# A nanobody against the helical surface of an Hpt domain

The nanobody (VHH) covers a helical surface on an Hpt domain-containing protein from Oscillospiraceae, where arginines lie beside exposed nonpolar side chains. All structures and outcomes here are model predictions, untested by experiment.

Target sequence: MTTEELYRQIGGDYADTLRRLGSSERIQRFLSLFLREDSCRALADALREGRAEDAFRVAHSLKGMCLNLGLRALGAAADTMTEALRGGRIPPAADALYAEVKRAYDQVEAGTALLDTPN

Starting nanobody: QVQLAETGGGLVQPGGARTLSCAASESVASMQIIGWYRQAPGKPRELVAEIVSTGDEYYGDSLKGRFTISRDNAANTVNLQMNNLAPEDTALYYCNALVFRNQELRNYWGQGTQVTVSS

Backbone model:
Amino acid sequence: MTTEELYRQIGGDYADTLRRLGSSERIQRFLSLFLREDSCRALADALREGRAEDAFRVAHSLKGMCLNLGLRALGAAADTMTEALRGGRIPPAADALYAEVKRAYDQVEAGTALLDTPN
Amino acid sequence: QVQLAETGGGLVQPGGARTLSCAASESVASMQIIGWYRQAPGKPRELVAEIVSTGDEYYGDSLKGRFTISRDNAANTVNLQMNNLAPEDTALYYCNALVFRNQELRNYWGQGTQVTVSS
Repeated sequence: MTTEELYRQIGGDYADTLRRLGSSERIQRFLSLFLREDSCRALADALREGRAEDAFRVAHSLKGMCLNLGLRALGAAADTMTEALRGGRIPPAADALYAEVKRAYDQVEAGTALLDTPN
Repeated sequence: QVQLAETGGGLVQPGGARTLSCAASESVASMQIIGWYRQAPGKPRELVAEIVSTGDEYYGDSLKGRFTISRDNAANTVNLQMNNLAPEDTALYYCNALVFRNQELRNYWGQGTQVTVSS
């Protein structure tokens, strides 16, 4: 599977991301770096432990990286979580909001694992 | 604003060697990607070599193992060792850095240094 095909499948903004990063190989490298940070686990841990400010920082960082990588669905889920956490409390809907982040994150992770190896 | 300054270009005999150096105005160790591109007359710009933040190195397909990239954190440079140069290696060689700052990934380019391999 090509990087363009991945972005098409997940509804990502391939054209903007390609313009920003310069090549499909660079996009793949950044997707791999992004996934190695394990932000989804860090968010889950902060939410479970009631660390609202930490959860906000993770969600906000995740949103920012998604904007740069053109990850629309994951970025939207991260934005919703970020706004719900902005008040400094774990929102009542935290489980549902996290489920959307996790679902979108897992789609990116699964698709990235199927990308062709760059030469 | 990140500034990149290339040195080491010039005229080289076929089969010769040359080292290009890129000095950066900010720490090369903190950059997400730093490396080298080249553009020959009438051709698109192409990747020569780059180092990502994890230390992994990537090379362009057309180089046949003749080029080696290295990062010197103490000198704050990224160097390109070019061996067994041929006329098809004649190009303007650019240093490039991709830096994450203020939630944004930005590309920075040097002015380039000309390498000319006599025919």

Numbering runs sequentially along each chain and follows no antibody scheme. The covered surface includes the target's R20, L21, R26, R29, F30, L33 and R36, along with a stretch from H60 to L69. Each round changes the nanobody and compares the variant with the parent, the best design up to that point.

## CDR2 and the target's arginines

Round 1 tests Y59F in CDR2, and predicted binding is much weaker than the parent's. Y59 has no steady contact with the target, yet removing its hydroxyl leaves the complex without a reliable pose. The contacts do not explain this result.

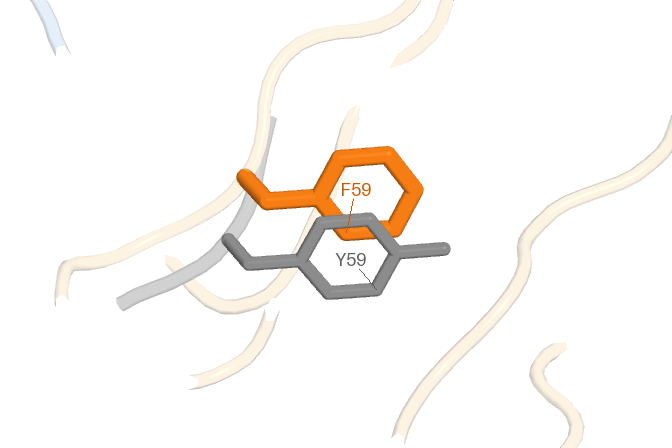
Y59F, with no target residue near enough to draw; close-ups show old side chains in gray, new ones in orange and target residues in blue. Each close-up shows one of several predicted models, with close polar atoms joined by dashes; only those that persist from model to model count as bonds in the text.

In round 2, E50D/Y58S in CDR2 gives much weaker computed binding. In the parent, E50 forms salt bridges with the target's R26 and R29, and Y58 lies against R29. The variant cannot be placed with confidence. Aspartate may fall short of the arginines, and serine lacks the ring's broad surface, but the two effects cannot be separated.

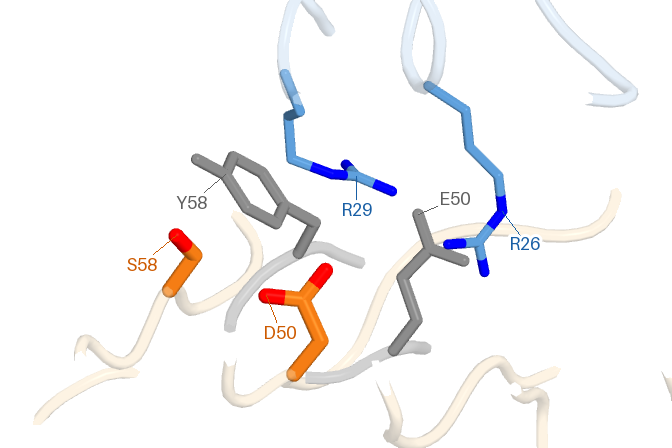
E50D/Y58S beside the target's R26 and R29.

Introduced alone in round 3, E50R is a large predicted setback, again with no dependable pose. It puts a positive charge where glutamate paired with the target's R26 and R29, so repulsion probably replaces attraction.

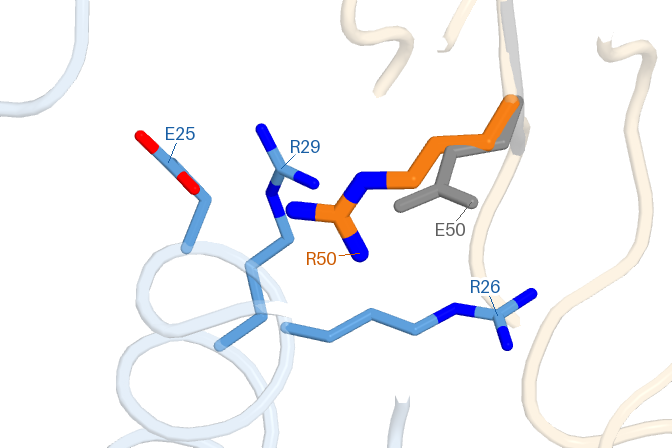
E50R overlaid on the parent's pose, near the target's E25, R26 and R29.

## CDR1 and the CDR3 loop

Against the parent, I33M/Q103M in round 4 is predicted to bind more strongly. In CDR1, M33 keeps isoleucine's contacts with the target's R26 and F30 and also reaches R29. In CDR3, M103 retains the backbone hydrogen bond to the target's N68 and adds contact with H60. Flexible, nonpolar methionine plausibly fits along rings and arginine stems, although neither change can be credited alone. This variant becomes the parent.

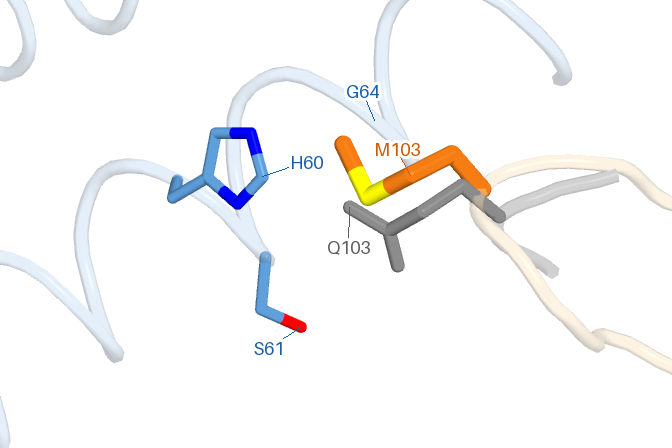
Q103M near the target's H60, S61 and G64.

Computed binding for E50R/L105I in round 5 is much weaker, and the pose is uncertain. In the parent, L105 in CDR3 touches the target's L21, F30 and N68, and its backbone hydrogen-bonds to N68. Because E50R alone already produces a large loss, this round says little about isoleucine.

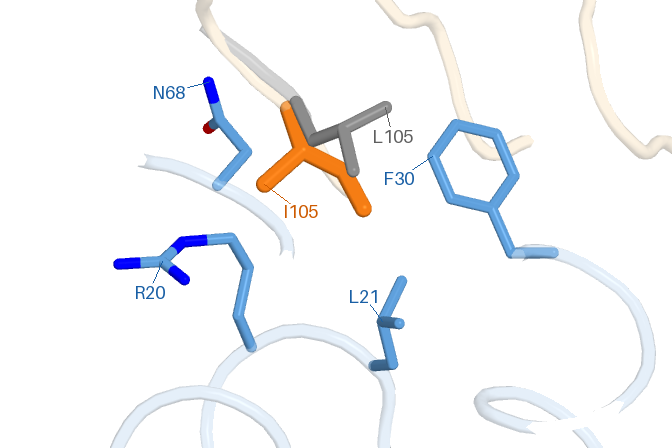
L105I overlaid on the parent's pose, among the target's R20, L21, F30 and N68.

In round 6, the CDR3 pair F100L/M103H is a predicted setback. F100 covers the target's G64 and M65, whereas leucine reaches only M65. H103 keeps the H60 contact and the backbone bond to N68, and adds S61. Glycine leaves the helix surface open to a flat ring, so losing that cover may matter, but histidine could also be responsible.

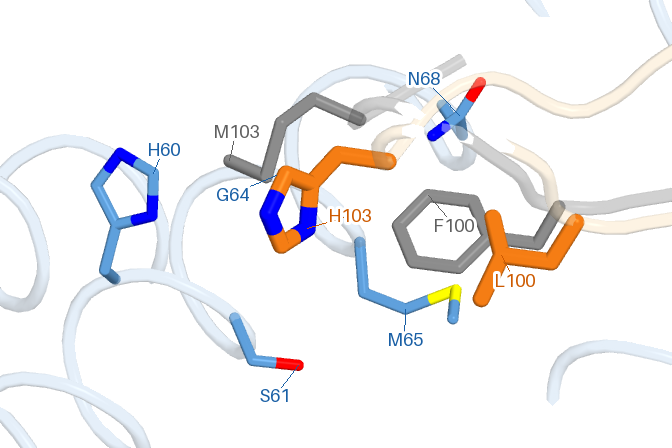
F100L/M103H with the target's H60, S61, G64, M65 and N68.

Round 7 compares M33I/M103N with the parent, and modelled binding is weaker. Isoleucine at 33 touches only the target's R26, giving up R29 and F30. N103 keeps the backbone bond to N68, gains contact with G64, and hydrogen-bonds to both the side chain and backbone of the target's H60. These new bonds may not repay the cost of stripping water from polar groups, or the loss at 33 may outweigh them.

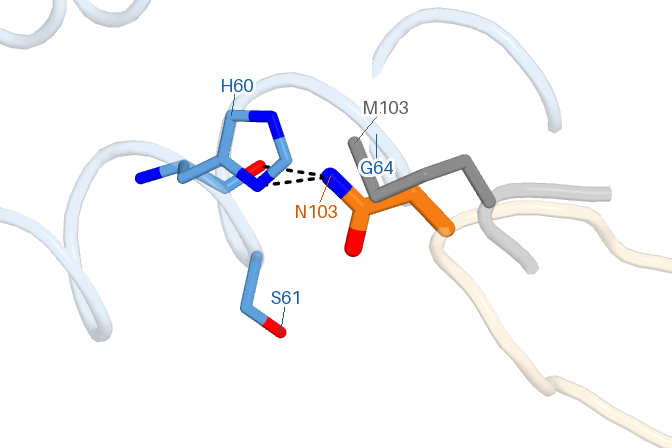
M103N beside the target's H60, S61 and G64.

## Around the target's F30 and L33

For Q32N/T54V in round 8, the computation gives tighter binding. N32 in CDR1 keeps glutamine's contact with the target's F30 using a shorter side chain. V54 in CDR2 still rests against the target's L33 and R36 but loses threonine's hydrogen bond to R36, while the nanobody's L98 loses contact with the target's L21. Valine may better suit the nonpolar leucine and arginine stem, though its contribution is not isolated. Both changes are carried forward.

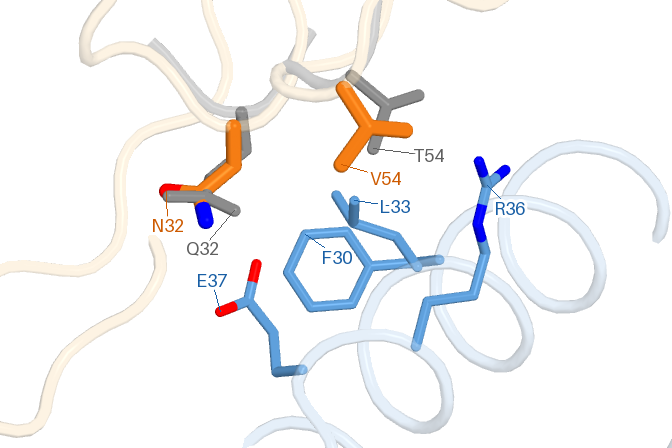
Q32N/T54V with the target's F30, L33, R36 and E37.

Introduced in round 9, D56L/L98P is a large setback for predicted binding, with no trustworthy pose. Leucine cannot make the salt bridge that D56 in CDR2 forms with the target's R36. Proline replaces a CDR3 leucine that contacts the target's R26 and F30, and it also constrains the backbone. Either could account for the loss.

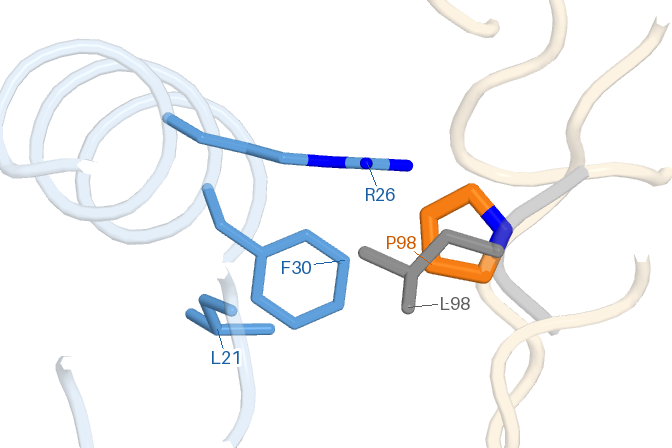
L98P near the target's L21, R26 and F30.

Relative to the parent, N32I/E104Q in round 10 is expected to bind much more weakly. Local contacts look unaltered: I32 still meets the target's F30, and Q104 in CDR3 only grazes the target's N68, as glutamate did. Elsewhere, the nanobody's L98 trades R26 and F30 for L21, and its L105 gains R20. This suggests that CDR3 sits differently, but does not reveal which change is responsible.

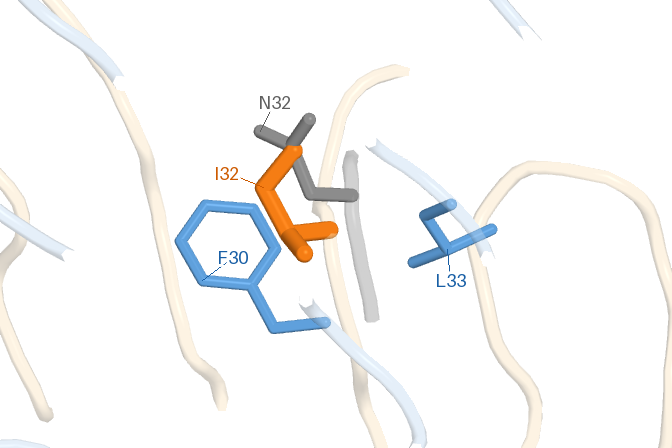
N32I beside the target's F30 and L33.

## Around the target's R26

Round 11 yields much weaker computed binding for N96Q/L105R, both in CDR3, and no convincing pose. The parent's N96 hydrogen-bonds to the target's R26, an arrangement that longer glutamine may disturb. Arginine at 105 replaces a leucine lying against the target's F30 and N68, and could bring positive charge close to the target's R20.

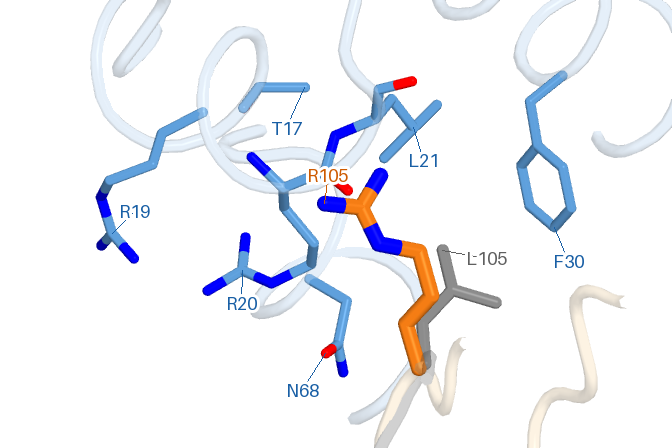
L105R overlaid on the parent's pose, with target residues including R19, R20, L21, F30 and N68.

In round 12, E50Q/N96Y is a major predicted setback, and the binding geometry is unresolved. Both changes affect partners of the target's R26. Glutamine removes the charge behind the salt bridges to R26 and R29, while tyrosine puts a bulky ring in place of a small hydrogen-bonding amide.

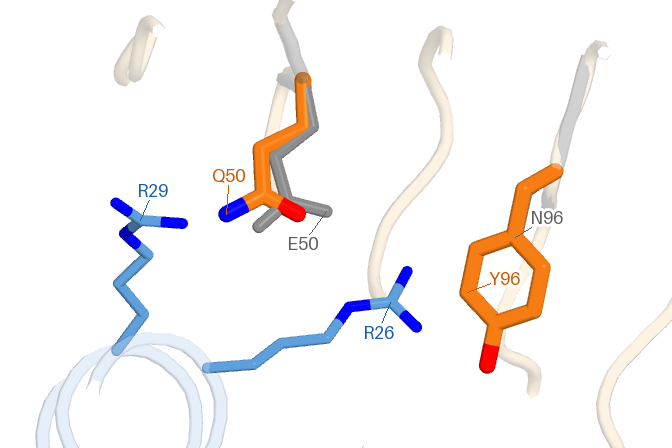
E50Q/N96Y overlaid on the parent's pose, facing the target's R26 and R29.

Round 13 sets L98F against the parent, and predicted binding is much weaker. Phenylalanine keeps the contacts with the target's R26 and F30 and adds L21. However, N107 in CDR3 loses its hydrogen bonds to the target's R26 and R20 backbone. The larger ring appears to gain contact at the expense of the neighbouring polar network.

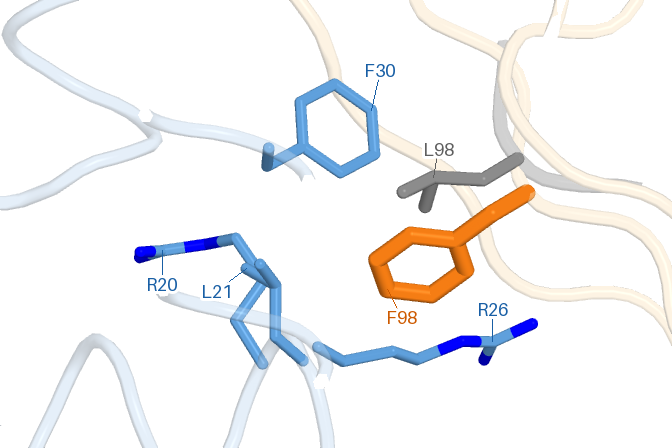
L98F among the target's R20, L21, R26 and F30.

Computed binding for L98A/L105Y in round 14 is weaker. A98 touches the target's F30 but no longer R26. Y105 retains leucine's contacts, reaches the target's R20 and L21, and hydrogen-bonds to R26. The nanobody's F100 also gains contact with N68, but its N107 loses the bond to the R20 backbone. The broader tyrosine may fail to compensate for the smaller alanine, or may itself disturb N107.

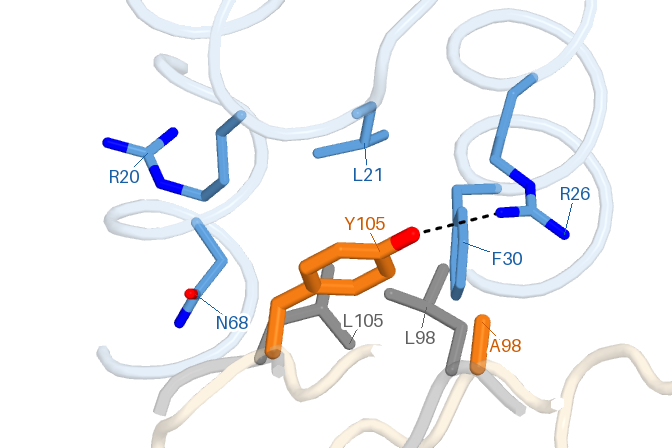
L98A/L105Y with the target's R20, L21, R26, F30 and N68.

## The target's G64 and L33 patches

Introduced in round 15, F100W/M103I is a large predicted setback and leaves the pose in doubt. In the parent, F100 covers the target's G64 and M65, while M103 lies along H60, K63 and G64. A larger ring or a side chain branched near the backbone could each fit poorly against this helix.

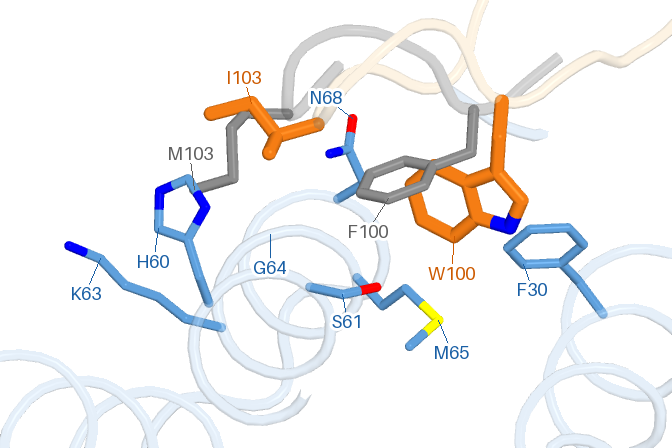
F100W/M103I with target residues including H60, K63, G64, M65 and N68.

Compared with the parent, V52T in round 16 is predicted to bind more strongly. Threonine, similar to valine in shape, keeps this CDR2 position against the target's L33, while the nanobody's M33 loses contact with the target's R26. No new hydrogen bond to the target appears, so the contacts leave the gain unexplained. T52 is carried forward.

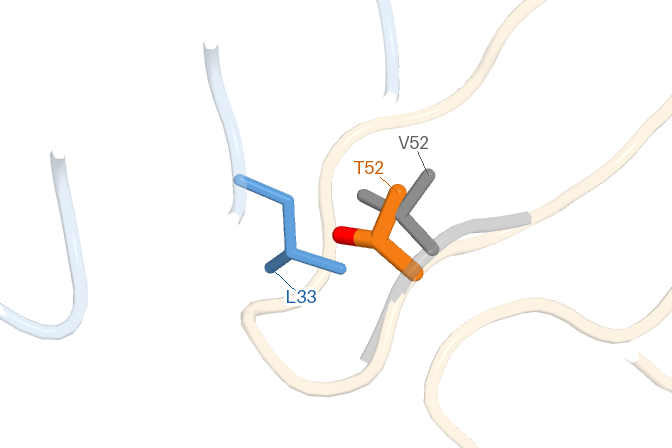
V52T beside the target's L33.

In round 17, M103H/L105Y gives much weaker computed binding and no credible pose. In the parent, M103 contacts the target's H60 and G64, L105 contacts R20, F30 and N68, and both backbones hydrogen-bond to N68. Each change has appeared earlier in a weaker variant that kept its pose. Together, the rings may crowd the segment that grips N68.

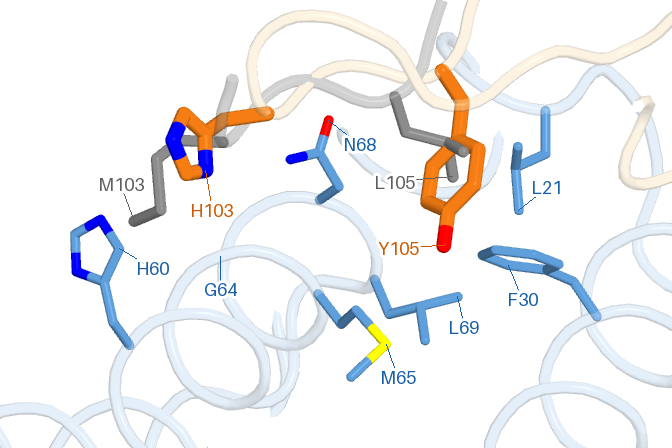
M103H/L105Y with target residues including F30, H60, G64, M65 and N68.

## The assembled interface

The best design is the round 16 variant, carrying Q32N/I33M/V52T/T54V/Q103M. Its interface is modelled with confidence, and its predicted binding is much stronger than that of the starting nanobody.

Final nanobody: QVQLAETGGGLVQPGGARTLSCAASESVASMNMIGWYRQAPGKPRELVAEITSVGDEYYGDSLKGRFTISRDNAANTVNLQMNNLAPEDTALYYCNALVFRNMELRNYWGQGTQVTVSS

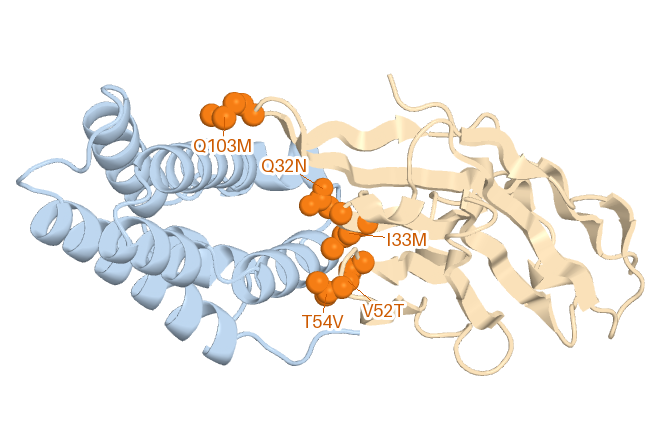
The final complex, with the target in pale blue, the nanobody in pale orange and side chains that differ from the start as orange spheres.

## What the target wants from a binder

The predictions favor acidic and polar partners for the target's arginines. The nanobody's E50 pairs with R26 and R29, and its D56 with R36. Its N96, N107 and framework Y37 hydrogen-bond to R26, N107 also bonds to the R20 backbone, and Y58 lies against R29.

Around the target's F30, they favor medium-sized nonpolar side chains, as in the nanobody's M33, L98 and L105, with a small amide at 32. The target's L33 is best matched by compact T52 and V54. Along the target's H60 to N68 helix, the preferred binder residues are phenylalanine at 100 and methionine at 103, with the backbones of 103 and 105 bonded to N68.

The clearest things to avoid in the nanobody are a positive charge at 50, phenylalanine at 98 and loss of the Y59 hydroxyl, each predicted to be costly on its own. Paired changes also argue, less directly, against shortening or neutralizing E50, enlarging N96 and adding rings at 103 and 105. Extra contacts do not by themselves improve predicted binding, especially where the existing hydrogen bonds of CDR3 are lost.